# Side-chain replacements in a minibinder against a DUF2007 protein

The starting design was a three-helix minibinder of 93 residues, modelled against a DUF2007 domain-containing protein from Bacteroidota. All structures and binding effects here were computed, and only experiments could confirm them.

Target sequence: MEEQFVLIATAADIYEGEIIRGMLEENGIEATLINKKDSEFLIGEVEVYVPADQVGQSREILKLHDEE

Starting binder: MMSRREIRRIKRKLASGKGAYIALAKIAVEMIRRSDNPLARRFFFLMGQAAALVMKVIEAEDDEEAERLYKEEKEVWREMKEVRREYREAESR

This is the structural model for those sequences.
């Protein structure tokens, strides 16, 4: 059965995106980063995708992390 | 000046994402090698520095040293955002 991925966040660049992905992976969520533009945009916005069945968990994790 | 509680909270938060910073340091080296664009090379150089500083914050035993390193990392991150802005302005013409 094919797994659907859903966009849950857009990061300003790869530094911020990788931090988000790492936080999600630490909590057992497989996140994928995709450049918003093609690879020629070395410092472009980065989209974070998660499996559809983990969207709720992902948003909760991101919300808690933002509440320092 | 940050409290001891604040410093410990920050160290725990950064440590929980330690793998991301290790990966970012490796990505920084690779991207510098791949780009001839001066602003892109600057951005990735700063990214490597920021990641390295986070690792130092995690390992710092002294609270004053941890605070100093954390503030230094925030300044590097601020510069990264400025370079990112300049890069994007250059791309837009």
């Amino acid at each position: 059965m094919e797994e659907q991925f859903v966009l849950i966040a857009t990061a300003a660049d790869i530094y911020e995106g990788e931090i988000i992905r790492g936080m999600l992976e630490e909590n057992g969520i497989e996140a994928t980063l995709i450049n918003k533009k093609d690879s020629e945009f070395l410092i472009g916005e980065v989209e974070v995708y998660v499996p559809a069945d983990q969207v709720g968990q992902s948003r909760e994790i991101l919300k808690l992390h933002d509440e320092e | 000046m940050m409290s001891r509680r604040e410093i410990r909270r920050i160290k725990r938060k950064l440590a929980s994402g330690k793998g991301a910073y290790i990966a970012l340091a490796k990505i920084a080296v690779e991207m510098i090698r791949r780009s001839d664009n001066p602003l892109a090379r600057r951005f990735f150089f700063l990214m490597g520095q920021a990641a390295a500083l986070v690792m130092k914050v995690i390992e710092a035993e002294d609270d004053e040293e941890a605070e100093r390193l954390y503030k230094e990392e925030k300044e590097v991150w601020r510069e990264m955002k400025e370079v990112r802005r300049e890069y994007r302005e250059a791309e837009s013409r």

The binder gathered Tyr21, Leu24, Met47, Ala50, Trp77 and Met80 around the target's helical Tyr15, to which binder Glu73 made a hydrogen bond. Its Phe43, Phe44, Tyr87 and Arg88 met the target loop around Ile43, while its Arg84 paired with target Asp13 and Glu16. Helix 1 also reached the target's C-terminal end. Each mutant was built on, and compared with, the best design so far, called the reference.

Mutant 1. With Leu24 to Arg and Leu39 to Tyr, the binder was predicted to hold the target far more loosely. Leu24 in helix 1 had rested against target Tyr15 and Glu18, while Leu39 in helix 2 only grazed target Ile43. The mutant could not be placed reliably. A long, charged arginine may have spoiled the packing around the target's tyrosine, but either replacement could have been responsible.

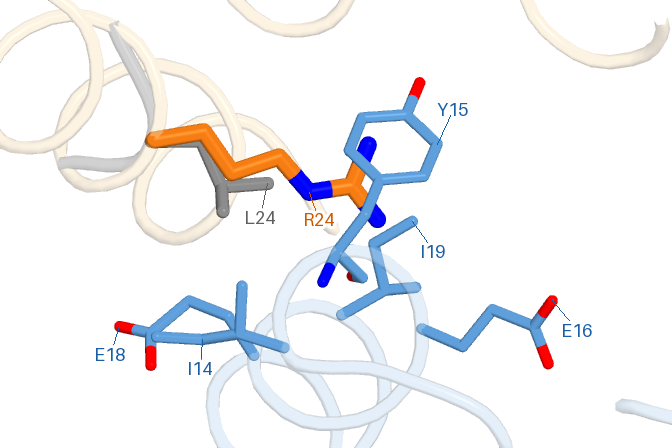
Leu24 to Arg, overlaid on the reference pose, with the old side chain gray, the new one orange, and target residues including Tyr15 and Glu18 blue. These views use one predicted model apiece and draw its polar contacts as dashes; the discussion ignores those that don't recur across predictions.

Mutant 2. As for Ser16 to Gly and Val54 to Ala, predicted binding suffered. In helix 1, glycine brushed target Glu26 as serine had, and also Met23. In helix 2, alanine gave up valine's faint contact with target Tyr15, and binder Glu73 lost its hydrogen bond to that ring. Both the lost bond and glycine's tendency to destabilize helices were plausible causes.

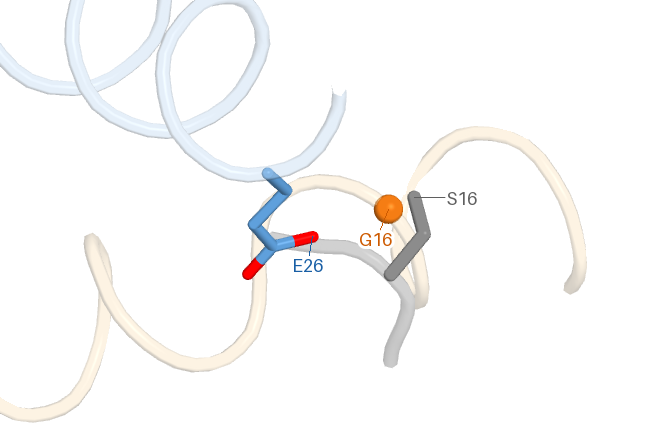
Ser16 to Gly, beside target Glu26.

Mutant 3. Phe43 to Leu with Tyr87 to Asn brought a steep decline in computed affinity. Phe43 in helix 2 had lain against target Asp13 and Ile43. Tyr87 in helix 3 had touched the same isoleucine and hydrogen-bonded to the backbone of target Leu42. No dependable complex emerged, perhaps because removing two aromatic rings left too little surface to cover this hydrophobic loop.

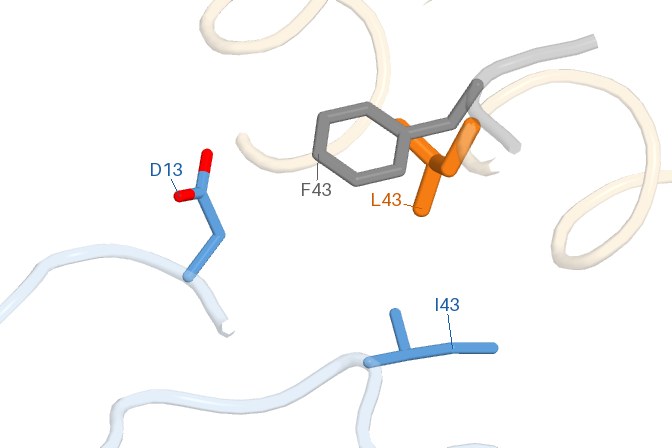
Phe43 to Leu, with target Asp13 and Ile43.

Mutant 4. The mutant carrying Arg9 to Ala and Lys13 to Gln seemed, in the model, to bind less strongly than the reference. In helix 1, position 9 let go of target Glu68, and position 13 lost its hydrogen bond to the backbone of target His65. New packing elsewhere on target Phe41 did not compensate. The target's acidic end probably preferred positively charged neighbours.

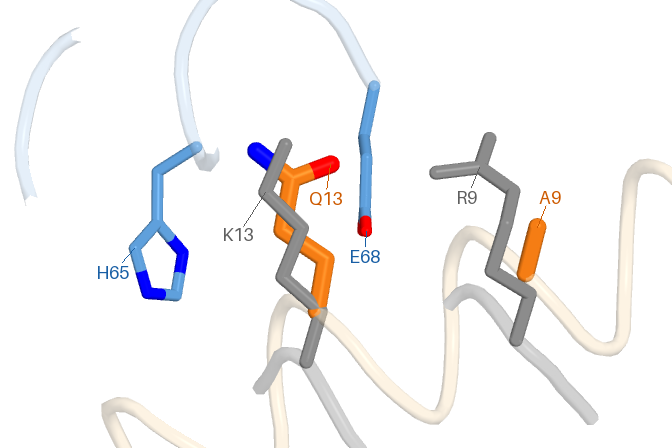
Arg9 to Ala and Lys13 to Gln, with target His65 and Glu68.

Mutant 5. Leu39 to Gln with Tyr87 to Arg gave a binder expected to be looser than the reference. Both new side chains touched target Phe41, and Arg87 formed salt bridges with target Asp38 and Glu40. However, binder positions 87 and 88 lost their hydrogen bonds to the target backbone, and binder Phe44 left target Ile43. The new charge pairs apparently counted for less than the original fit.

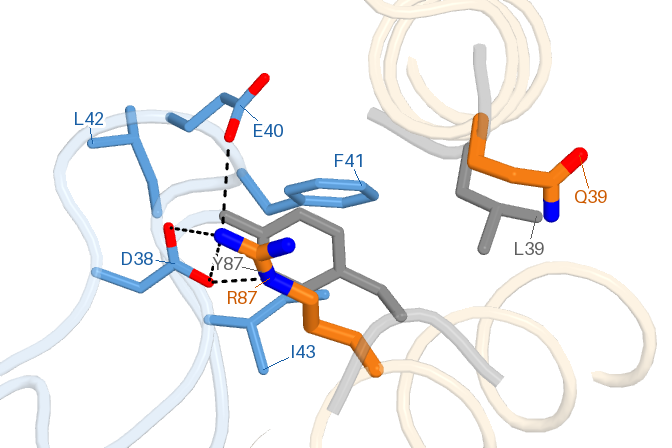
Tyr87 to Arg and Leu39 to Gln, near target Asp38, Glu40, Phe41 and Ile43.

Mutant 6. Owing to Leu24 to Gln and Phe44 to Tyr, the modelled complex weakened greatly. Leu24 had met target Tyr15 and Glu18, and Phe44 in helix 2 had covered target Leu42 and Ile43. Both replacements added polar groups, which are costly to bury without partners, though with no trustworthy structure this explanation remained a guess.

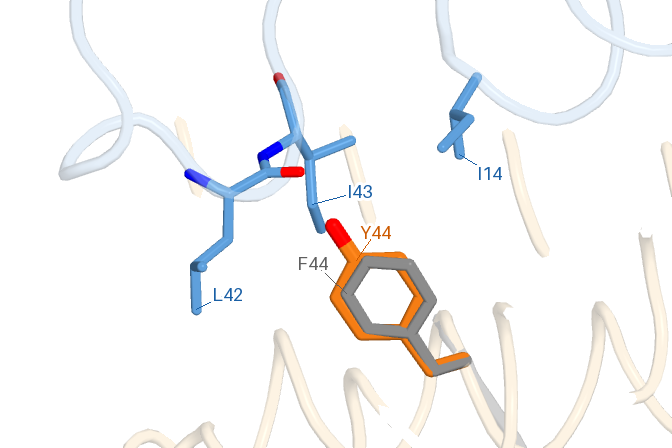
Phe44 to Tyr, overlaid on the reference pose, with target Ile14, Leu42 and Ile43.

Mutant 7. With Ala50 to Gln and Tyr87 to Trp, the binder was predicted to grip much more loosely. Ala50 in helix 2 had sat against target Tyr15, where a longer side chain might not fit. Tryptophan was bulkier than Tyr87 and lacked the hydroxyl that had reached the target backbone. Crowding was plausible at either site, but the mutant's placement was uncertain.

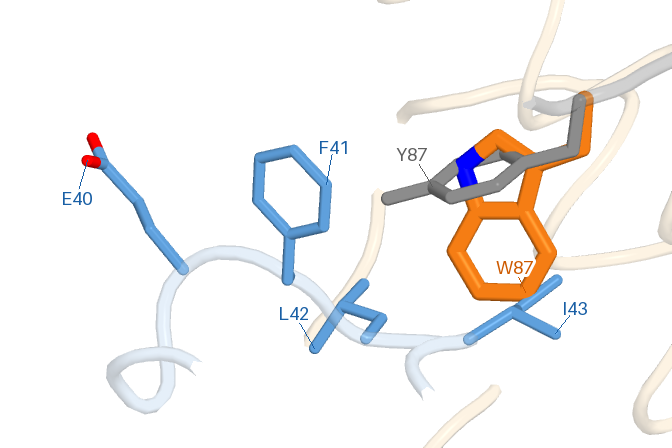
Tyr87 to Trp, overlaid on the reference pose, beside target Glu40 through Ile43.

Mutant 8. In the case of Phe43 to His and Arg88 to Glu, computed binding suffered badly, and no clear arrangement emerged. Arg88 in helix 3 had donated hydrogen bonds to the backbone of target Ala12 and Ile43. Glutamate could not do so and may have been repelled by nearby target acids, while histidine offered target Ile43 a more polar ring.

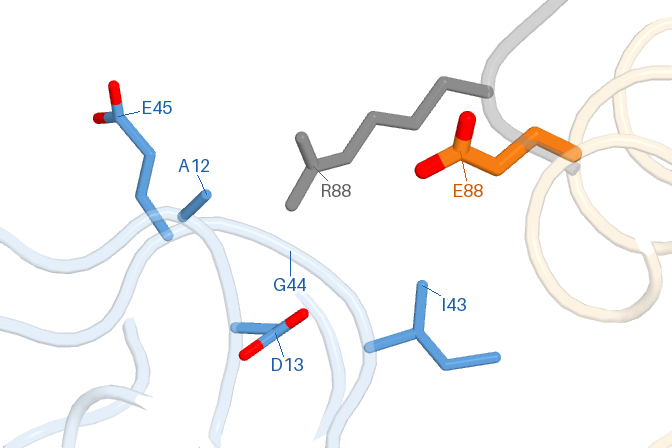
Arg88 to Glu, near target Ala12, Asp13, Ile43 and Glu45.

Mutant 9. Phe43 to Gln with Val54 to Ile produced a large drop in predicted affinity. Val54 had only skimmed target Tyr15, so losing the Phe43 ring from target Asp13 and Ile43 seemed the likelier cause. There was no reliable complex in which to check this, and the added bulk at position 54 could not be excluded.

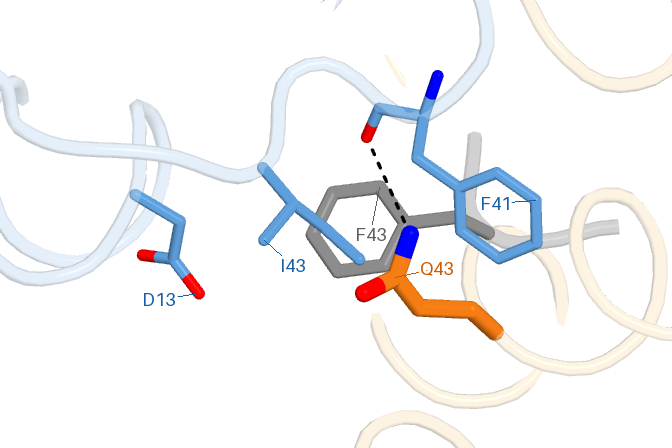
Phe43 to Gln, with target Asp13, Phe41 and Ile43.

Mutant 10. It appeared from the prediction that Lys13 to Gly with Arg88 to Trp bound less strongly than the reference. Glycine lost the hydrogen bond to target His65. Tryptophan kept a backbone bond to target Ile43 and leaned on target Lys37 and Gly44, but dropped the bond to target Ala12. The extra packing presumably could not cover these losses.

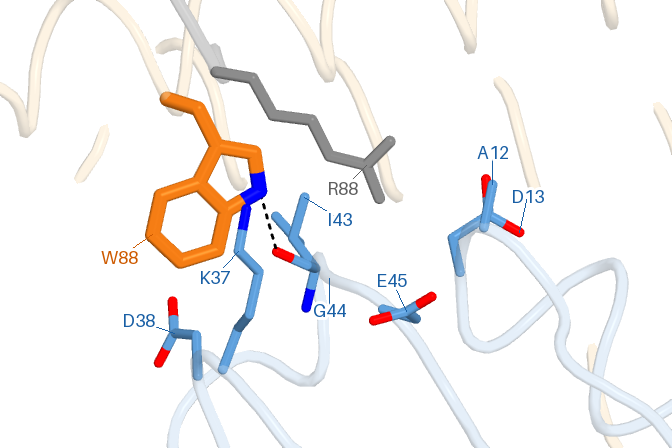
Arg88 to Trp, near target Ala12, Lys37, Ile43 and Gly44.

Mutant 11. Phe44 to His with Arg88 to Tyr left a binder computed to be far looser, with no settled position on the target. Histidine put polarity where Phe44 had met target Leu42 and Ile43, and tyrosine lacked arginine's several hydrogen-bond donors. Two holds on the same loop may have failed together.

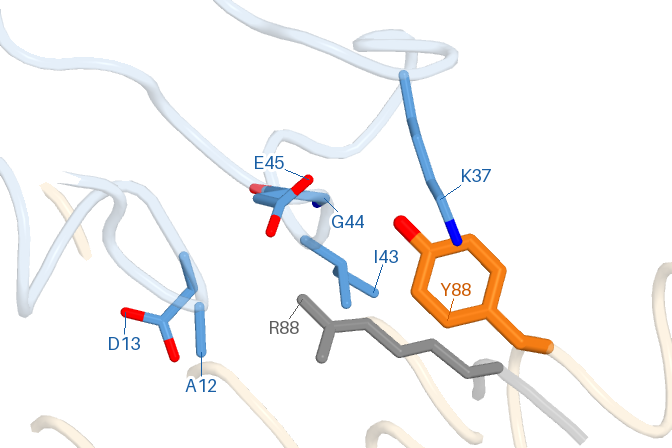
Arg88 to Tyr, near target Ala12, Asp13 and Ile43.

Mutant 12. Following Met31 to Gln and Tyr87 to Leu, the modelled complex weakened. Position 31 in helix 1 made only glancing contact before and after. Leu87 still touched target Ile43 and added target Phe41, but could not hydrogen-bond to the backbone of target Leu42. Hydrophobic contact alone may have been an incomplete substitute for tyrosine, even with a new bond from binder Tyr70 to target Glu68.

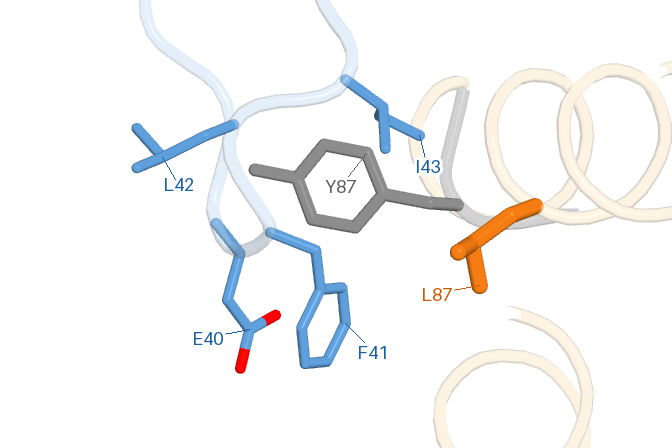
Tyr87 to Leu, beside target Glu40 through Ile43.

Mutant 13. With Gly17 to Ile and Gln49 to Glu, the binder was predicted to hold the target more tightly. Gly17 in helix 1 had made no lasting contact, whereas isoleucine settled onto target Gly22 and Met23. A glycine in a target helix leaves room for a partner's side chain, and filling that room probably helped. Position 49 in helix 2 stayed off the target, though its effect was not isolated. Both replacements entered the new reference.

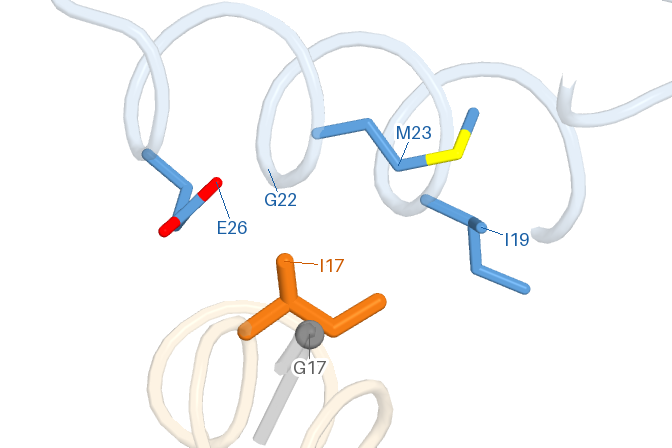
Gly17 to Ile, with target Ile19, Gly22, Met23 and Glu26.

Mutant 14. As for Phe43 to His and Phe44 to Val, predicted binding suffered severely. In the reference both rings had pressed on target Ile43, and Phe43 also on target Asp13. A polar ring and a short, branched side chain may have covered the loop poorly, although no convincing complex was available to show it.

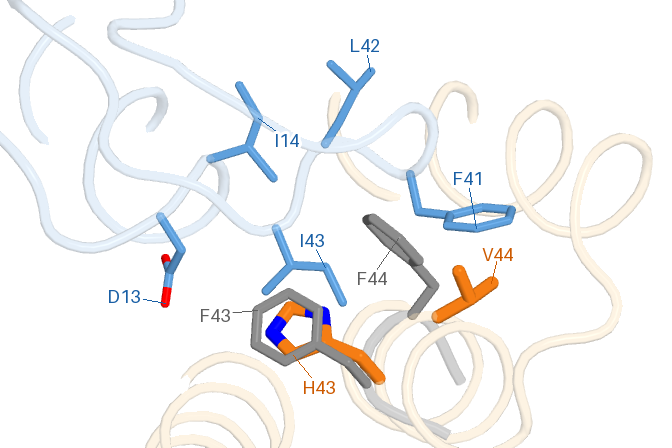
Phe43 to His and Phe44 to Val, overlaid on the reference pose, near target Asp13, Leu42 and Ile43.

Mutant 15. Lys13 to Arg with Ser35 to Val showed no real departure from the reference in computed affinity. Lys13 by now formed a salt bridge with target Glu68, which arginine preserved while adding contact with target His65. In a binder loop, valine touched target Phe41 just as serine had. The new residues seemed to do the old jobs, and neither was kept.

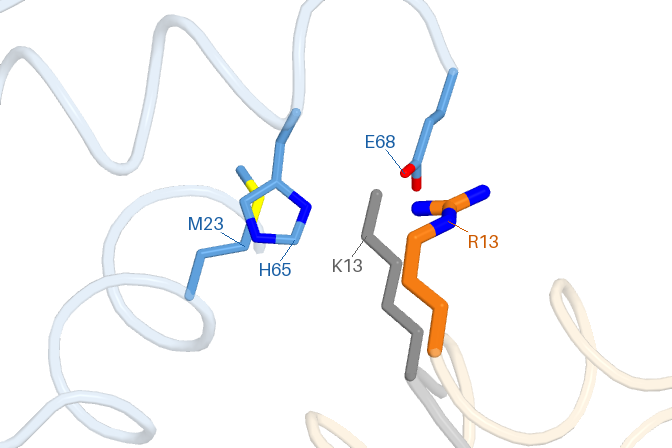
Lys13 to Arg, with target Met23, His65 and Glu68.

Mutant 16. The mutant with Ala23 to Arg and Trp77 to Glu seemed, as modelled, to bind more strongly than the reference. Ala23 in helix 1 had lacked a steady partner, but arginine reached target Glu18 and Glu25 with salt bridges, despite the nearby positive charge of target Arg21. In helix 3, Glu77 gave up tryptophan's contact with target Asp13 but still lay against target Tyr15 and gained a hydrogen bond to it. Either gain could have mattered, and this mutant became the reference.

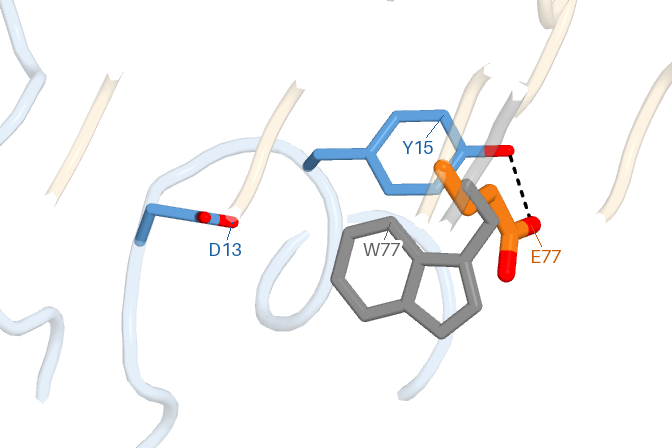
Trp77 to Glu, with target Asp13 and Tyr15.

Mutant 17. Arg9 to Met with Arg84 to Ile gave a binder expected to be looser than the new reference. Methionine lost the salt bridge to target Glu68. In helix 3, Ile84 still touched target Asp13 and Ile43, but the salt bridges to target Asp13 and Glu16 vanished, as did binder Arg88's bond to target Ile43. Packing apparently could not replace charge pairing.

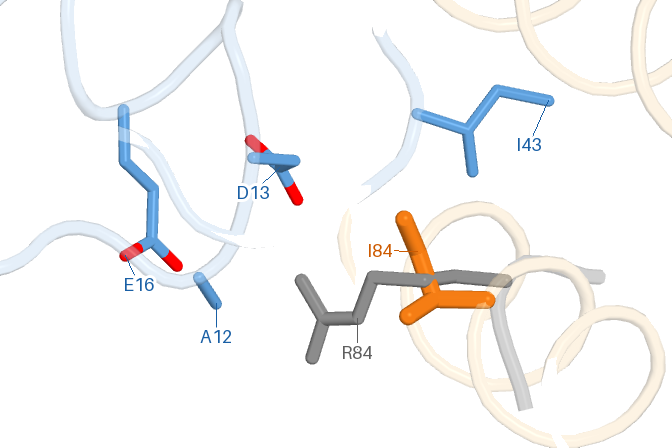
Arg84 to Ile, with target Ala12, Asp13, Glu16 and Ile43.

Mutant 18. Owing to Ile17 to Ala and Arg84 to Ile, the predicted complex weakened. Alanine scarcely reached target Met23 and left target Gly22 uncovered, while position 84 again lost its salt bridges. Binder Arg9 and Lys13 also lost theirs to target Glu68. New pairs, from binder Lys81 to target Glu16 and binder Glu91 to target Lys37, seemed insufficient to make up the difference.

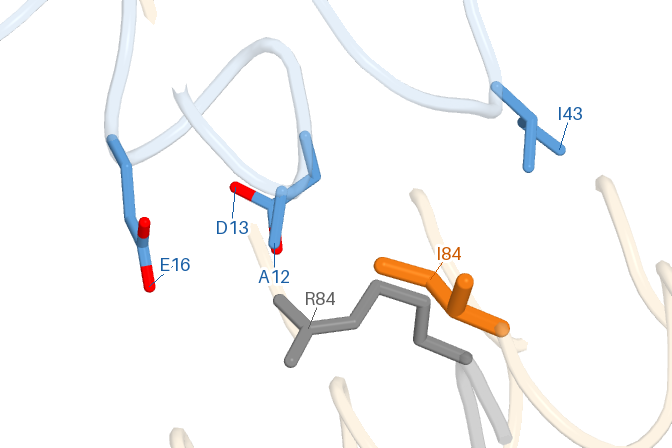
Arg84 to Ile, near target Asp13, Glu16 and Ile43.

Mutant 19. With Phe43 to Asn and Phe44 to Ile, the binder was computed to hold the target more loosely. Ile44 only brushed the target loop, and binder Arg88 lost its bond to target Ile43. Asn43 stayed against that isoleucine and hydrogen-bonded to the backbone of target Phe41. That bond, or the contacts gained in mutant 16, may explain why the loss was milder than in earlier Phe43 mutants.

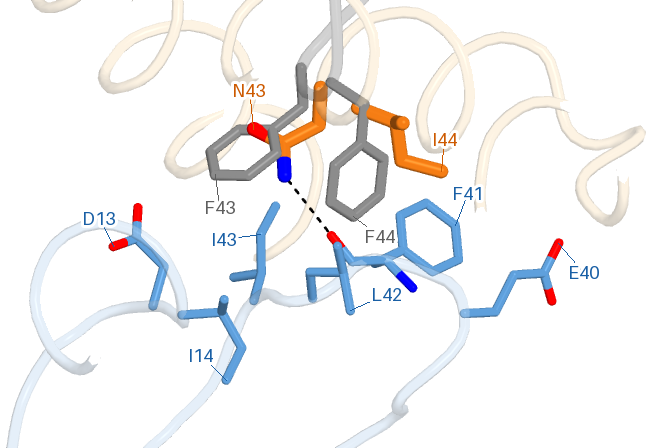
Phe43 to Asn and Phe44 to Ile, near target Glu40 through Ile43.

The best design was mutant 16, predicted to bind far better than the start. It carried Gly17 to Ile, Ala23 to Arg, Gln49 to Glu and Trp77 to Glu, and its interface was modelled with confidence.

Final binder: MMSRREIRRIKRKLASIKGAYIRLAKIAVEMIRRSDNPLARRFFFLMGEAAALVMKVIEAEDDEEAERLYKEEKEVEREMKEVRREYREAESR

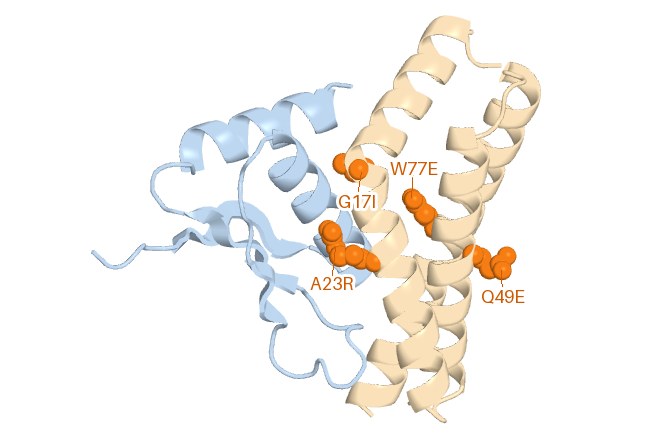
The final complex, with the target pale blue, the binder pale orange, and side chains that differ from the start as orange spheres.

The predictions favored a binder that enclosed target Tyr15 with Tyr21, Leu24, Met47, Met80 and a small Ala50, and offered it hydrogen bonds from glutamates at 73 and 77. Against the target's Leu42 and Ile43 loop, they favored phenylalanines at binder positions 43 and 44, tyrosine at 87, and arginine at 88 to bond with the backbone. A hydrophobic side chain at binder position 17 suited the space over target Gly22, and positive charges at 9, 13, 23 and 84 suited the target's acidic residues, with lysine or arginine serving at 13.

Because replacements came in pairs, these preferences remained inferences. Taken together, the predictions argued against shrinking the binder's loop-facing rings, putting polar groups at 24, 43 or 44, introducing glycine into helix 1, and trading established salt bridges or backbone hydrogen bonds for packing alone.